The target was RecU, a bacterial resolvase that cuts Holliday junctions in DNA. The site on it was largely helical, with a cluster of isoleucines, a methionine and a tyrosine bordered by charged and polar side chains, some of them on loops.

Target sequence: MSNKSAGTQFEREFAARLAAEGFWVHRFQDNKNGQPCDVIAARNGEAYLFDCKDCKTDTFSLRRVEENQFNAMRLFDTTGNRRGMFAIRYPDQKIYLVDYEIVKIIRNNGKSSIPRHLIGMYGRTLEDWLDDLAVMGDKKNNGCRDWI

The binder was a nanobody (VHH) that started from this sequence: QVQLVESGGGLVQAGGSLRLSCAASGRTSGLKFIGWYRQAPGKQRELVAAIIIGELLYYGDFVKGRFTISRGNAKNTVYLQMNSLSVEDTAVYYCAASSDTRLLLKASPGDRYVYWGQGTQVTVSS

Residues are numbered sequentially along each chain, without an antibody numbering scheme. All structures and outcomes were computed rather than measured, with changes in binding reflecting how a structure prediction model rated each variant's interface.

In the starting model, the binder's CDR2 lay against target residues I105, I106, N109, M121 and Y122, and its E55 formed a salt bridge with target K111. CDR3 reached target R83 and E101.

The first trial made two substitutions in the binder, Y58K and T101Y. Y58 in CDR2 rested on target I105, while T101 in CDR3 only grazed target I102, M121 and Y122. Predicted affinity fell sharply, and the starting design remained the running best. The variant could not be placed on the target with confidence, so its contacts were unknown. Trading an aromatic ring for a charge beside an isoleucine was a plausible cause, but this trial could not separate the two substitutions.

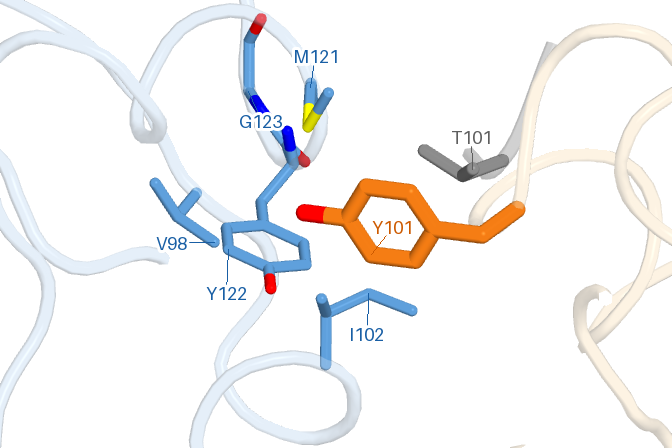
T101Y laid onto the earlier design's pose, with the old side chain in gray, the new one in orange and target residues, including I102, M121 and Y122, in blue. In every panel, a dashed line is a polar contact in that particular model; the text counts only contacts that most of the models share.

Trial 2 tested L56S, at a CDR2 leucine that nestled against target I106, N109 and Y122. It ranked far worse than the running best. No reliable binding arrangement emerged, probably because a small, polar serine could not cover the largely nonpolar surface that leucine had occupied.

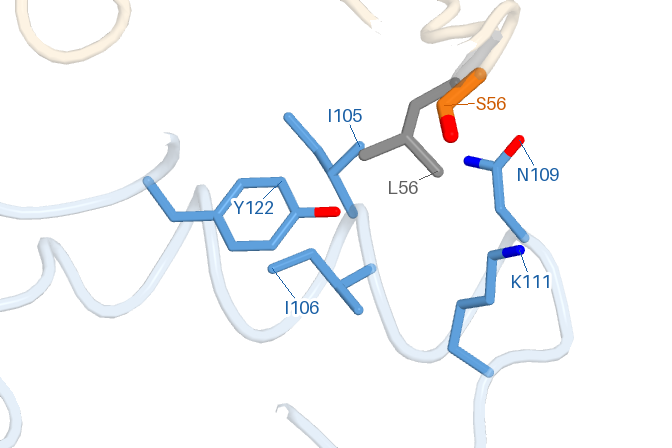
L56S laid onto the earlier design's pose, among target I105, I106, N109, K111 and Y122.

In trial 3, L56H replaced the same leucine, beside target I106, N109 and Y122, and L104I changed a CDR3 residue that brushed target I105. Computed binding went down steeply, and the model gave no dependable pose. Suspicion fell mainly on the polar, flat histidine, since the other substitution was a mild one at a marginal contact, but neither was tested alone.

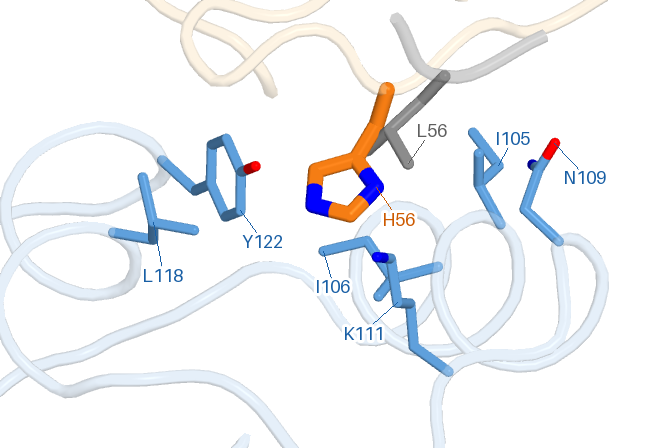
L56H with target I105, I106, N109, K111, L118 and Y122.

Trial 4 introduced L104M, where the binder's leucine made only that glancing contact with target I105. The ranking hardly moved, and the substitution was not kept. Methionine lightly touched target I102 and I105, so one nonpolar side chain had apparently replaced another without burying much more surface.

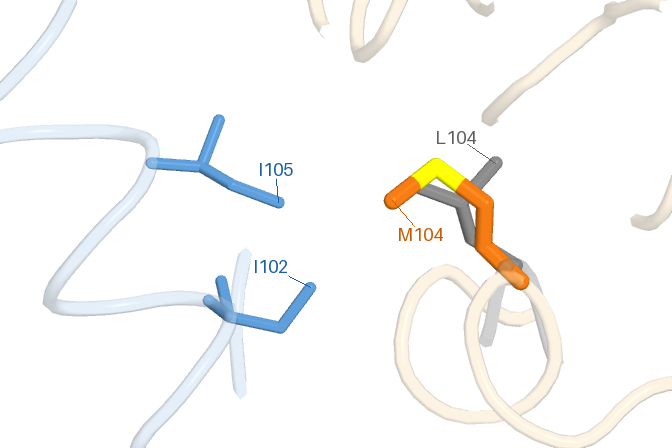
L104M beside target I102 and I105.

R112L, in trial 5, replaced a CDR3 arginine that skimmed target K139 and W147. Predicted affinity stayed about level, leaving the running best as it was. Leucine made no consistent contact with the target. Removing a positive charge near a lysine can relieve repulsion, but this position seemed too peripheral for that to matter.

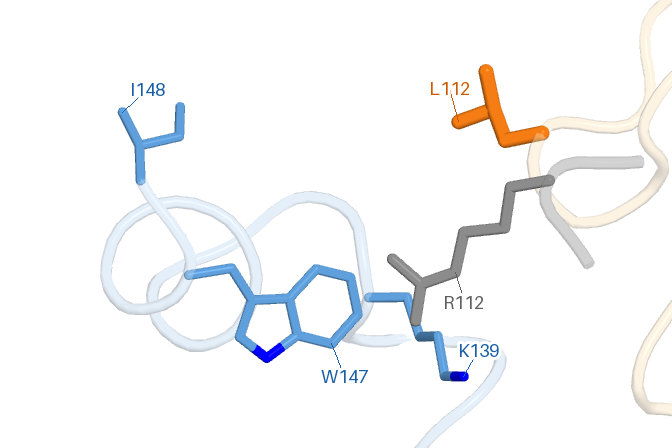
R112L with target K139, W147 and I148.

Trial 6 made K106Y in CDR3. The lysine lay against target R83 and close to the like charge of target R82. Computed binding was essentially unchanged, and the variant was set aside. Tyrosine still leaned on target R83 and added a hydrogen bond to it, a seemingly favorable exchange whose lack of effect the contacts did not explain.

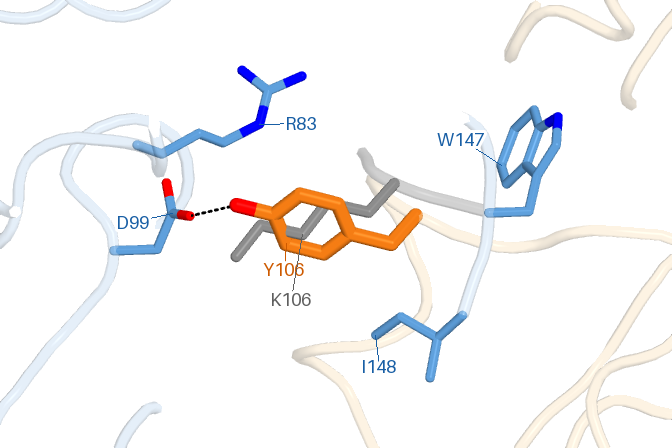
K106Y with target R83, D99, W147 and I148.

Trial 7 took T101Y alone, at the threonine that grazed target I102, M121 and Y122. It ranked about the same as the running best and was not carried forward. Tyrosine packed against target I102 and Y122, but the binder shifted and its E55 lost the salt bridge to target K111, so gain and loss may have cancelled. The result also pointed to Y58K, alone or in combination, as the likely problem in the first trial.

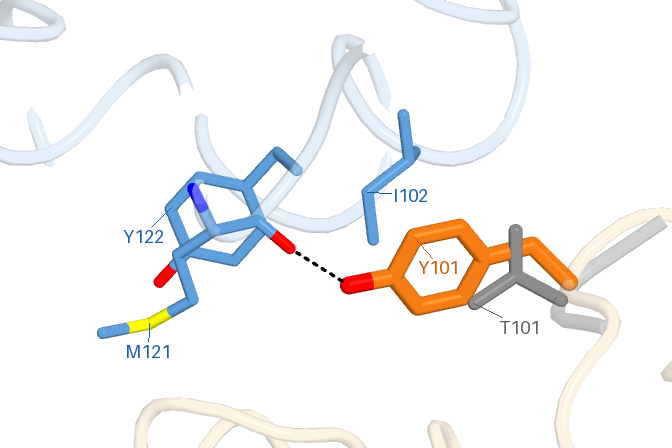
T101Y near target I102, M121 and Y122, with the old binder laid onto the new pose.

With L56D, trial 8 put an acidic side chain where leucine met target I106, N109 and Y122. The modelled interface deteriorated severely, to the point that no pose could be trusted. Aspartate is branched like leucine, but it is shorter and its charge is costly to remove from water, which probably made it a poor match for this surface.

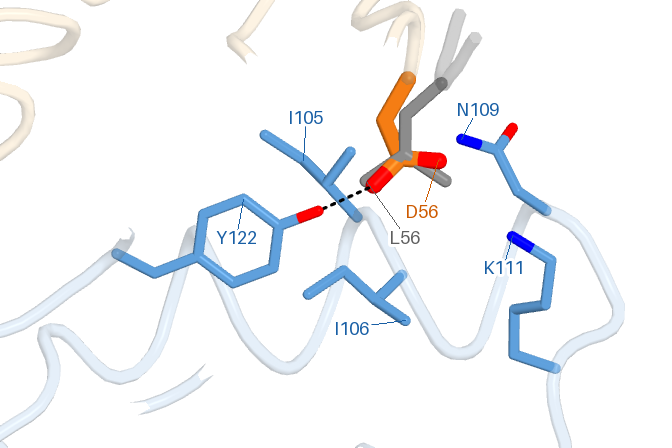
L56D among target I105, I106, N109, K111 and Y122.

Trial 9 tested Y58V, at the tyrosine resting on target I105. Predicted affinity fell, and tyrosine was retained. Valine still touched target I105, but the binder moved, losing the packing of its I53 on target Y122 and the salt bridge from its E55 to target K111. The shorter side chain may have kept its contact only at the expense of other parts of CDR2.

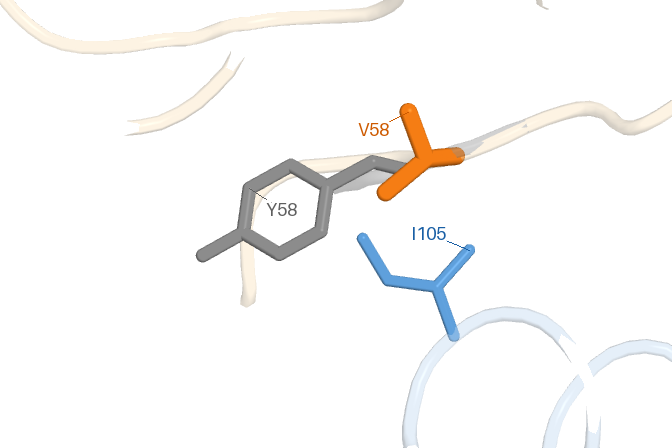
Y58V next to target I105.

Trial 10 combined L56F with K106R. The leucine sat against target I106, N109 and Y122, and the lysine lay on target R83, near R82. The pair ranked far worse, so the starting design was still the running best. Without a credible pose, there were no new contacts to inspect. Phenylalanine is hydrophobic, but its rigid ring may have been too bulky for the space leucine filled.

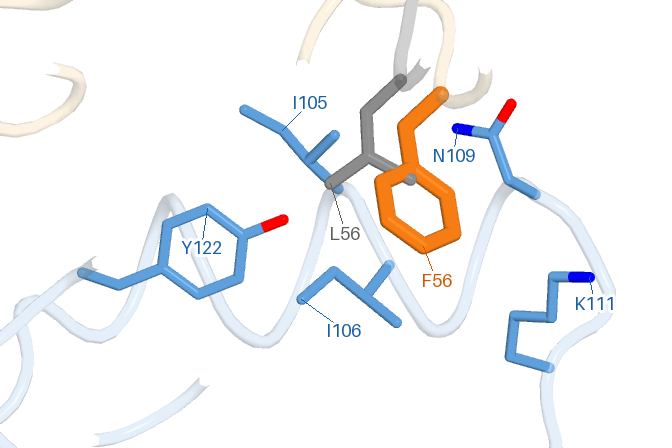
L56F among target I105, I106, N109, K111 and Y122.

Trial 11 applied K106R by itself to the lysine beside target R82 and R83. Computed binding went up, and this variant became the running best. Arginine lay against target R83 despite their like charges and formed a salt bridge with target D77, while binder E55 lost its bridge to target K111. Arginine's long reach and broad charged tip may have allowed a pairing that neither lysine nor tyrosine had made. This outcome also implicated L56F in the previous trial's drop.

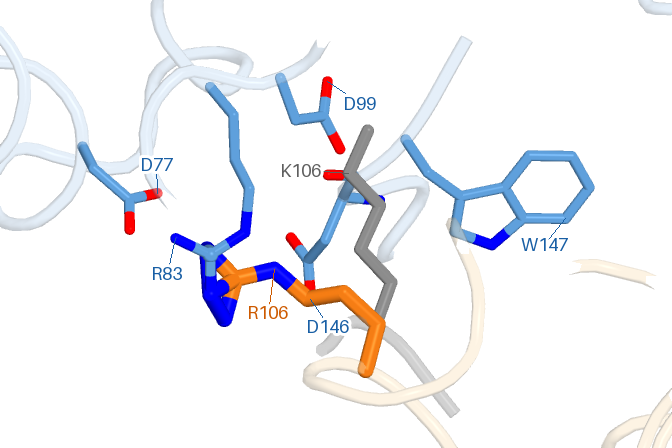
K106R with target D77, R83, D99, D146 and W147.

On top of K106R, trial 12 added K32S and L105F. K32 in CDR1 just reached target M121, and L105 in CDR3 lay against target E101. Predicted affinity rose, and both substitutions entered the running best. Serine had no lasting target contact, whereas phenylalanine spanned target E101 and I105, and binder T101 now settled onto target I102. The larger ring plausibly extended the nonpolar contact along the helix, although a contribution from removing the lysine could not be excluded.

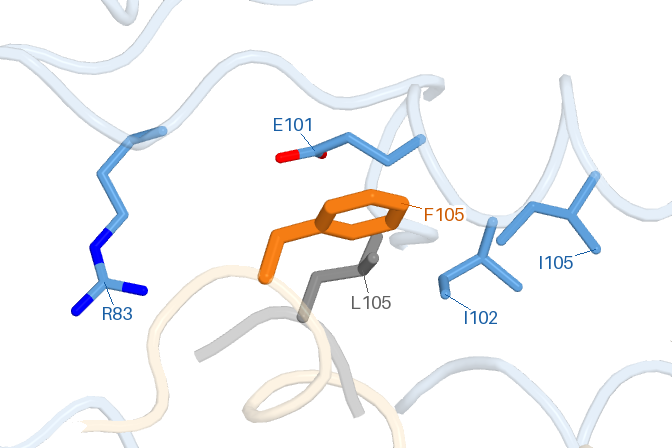
L105F with target R83, E101, I102 and I105.

Y58M, in trial 13, exchanged the tyrosine on target I105 for a flexible, nonpolar side chain. The variant ranked worse and was dropped. Methionine also packed against target I105, so the contacts alone did not account for the decline. Together with the valine result, it suggested that a broad, rigid ring supplied something that hydrophobicity alone did not.

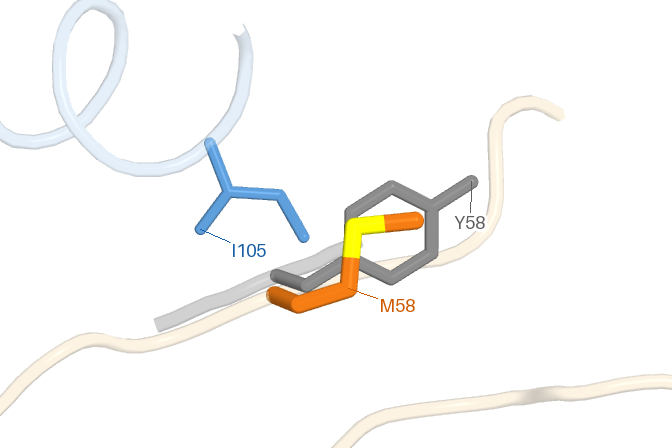
Y58M next to target I105.

Trial 14 made F105H, at the binder phenylalanine that covered target E101 and I105. The modelled interface deteriorated, and phenylalanine stayed. Histidine touched target E101 and hydrogen-bonded to it, but no longer packed against target I105. The pose also shifted, and binder I53 lost a backbone hydrogen bond to target Y122. A new polar bond, competing with water, apparently could not repay those losses.

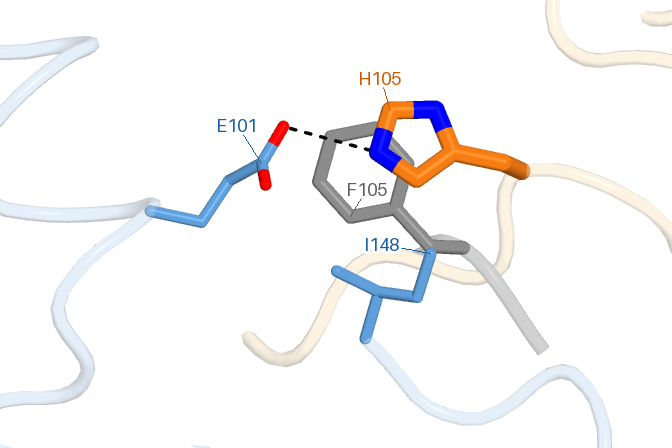
F105H near target E101 and I148, with the old binder laid onto the new pose.

In trial 15, T101V swapped a hydroxyl for a methyl group on the threonine that by then rested on target I102. The modelled interface improved, and T101V joined the running best. Valine packed against target Y122, and binder I53 gained packing on the same tyrosine. A compact nonpolar side chain probably suited these surroundings better than threonine, without the displacement seen with tyrosine, though that had been tested on an earlier design.

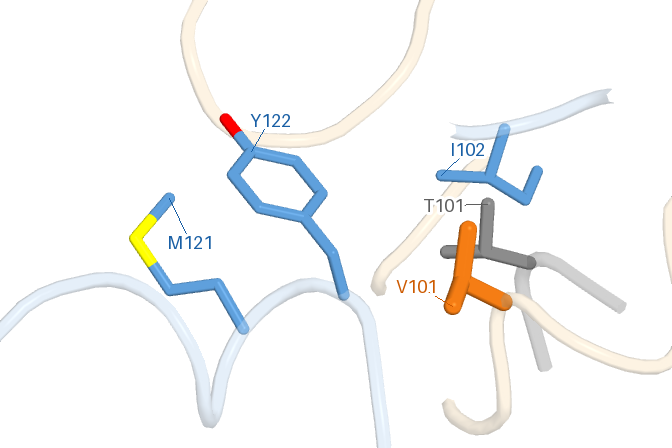
T101V with target I102, M121 and Y122.

Trial 16 paired G54P and Y58T in CDR2. The glycine lightly touched target M121 and Y122, and the tyrosine lay on target I105. Computed binding went far down, and neither substitution was kept. Threonine still met target I105, but proline made no stable target contact. Binder I52 gained packing on target Y122, while binder I53 lost its packing on target M121 and Y122 and its backbone hydrogen bond to the latter. Proline may have distorted a turn that relied on glycine's flexibility, but the loss of the aromatic ring could also have contributed.

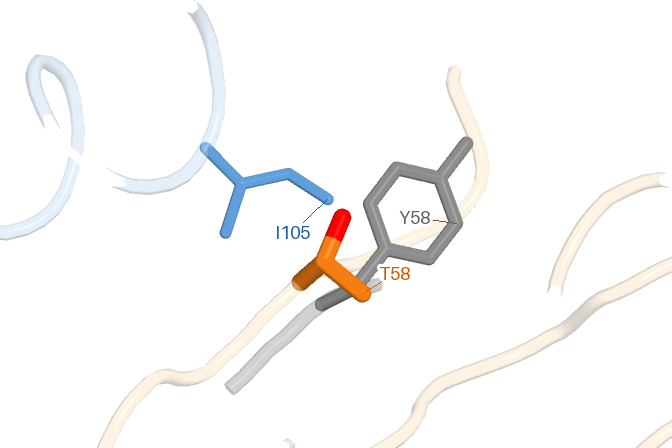
Y58T next to target I105.

Trial 17 made D111N and Y113G in CDR3. The aspartate had no regular contact with the target, while the tyrosine lay against target K139 and I148. Predicted affinity held about steady, and the running best stood. Neither new residue engaged the target consistently. Losing a whole ring at so little cost suggested that its contacts were dispensable, unless D111N had offset the loss.

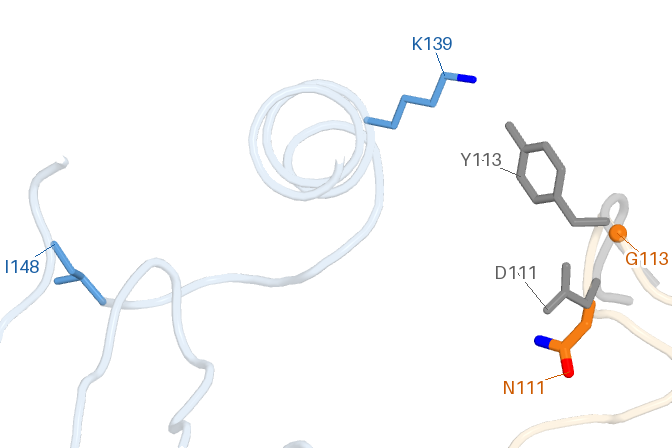
Y113G and D111N with target K139 and I148.

The best design overall was the one from trial 15, carrying K32S, T101V, L105F and K106R. It ranked far better than the start, and its interface was predicted with confidence.

Its sequence: QVQLVESGGGLVQAGGSLRLSCAASGRTSGLSFIGWYRQAPGKQRELVAAIIIGELLYYGDFVKGRFTISRGNAKNTVYLQMNSLSVEDTAVYYCAASSDVRLLFRASPGDRYVYWGQGTQVTVSS

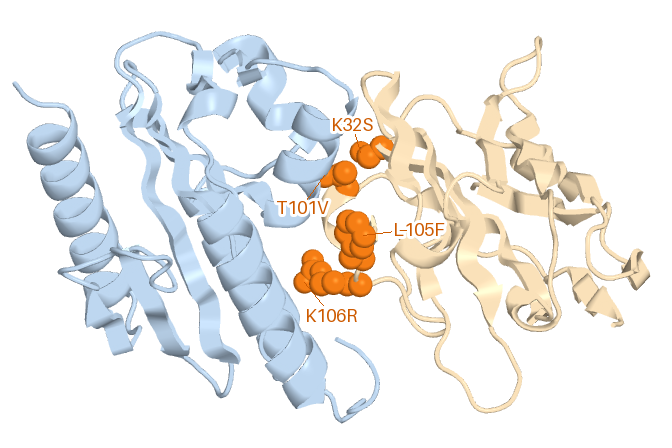
The whole final complex, with the target in pale blue, the binder in pale orange and the side chains that differ from the start as orange spheres.

Taken together, the predictions favored a binder that covered the target's nonpolar patch around I105, I106, M121 and Y122 with closely fitting side chains. CDR2 appeared to carry the core of the interface, through leucine at 56, an aromatic tyrosine at 58, the packing of I52 and I53, and backbone hydrogen bonds from I53 and L57 to target Y122 and N109, respectively.

In CDR3, the predictions favored a small, nonpolar valine at 101, phenylalanine over histidine at 105, and arginine at 106. The reason for that arginine remained uncertain, because the final model lacked its salt bridge to target D77 and placed it near target R82 and R83. Binder D100 and R102 formed salt bridges with target R124 and D132, respectively, but were never varied. Binder positions 104, 111, 112 and 113 tolerated the substitutions that left the CDR2 core intact.

The predictions argued most strongly against small polar, charged or ring-bearing side chains at binder position 56. They also disfavored giving up the ring at 58, trading nonpolar packing for a hydrogen bond at 105 and, less certainly, placing proline at 54.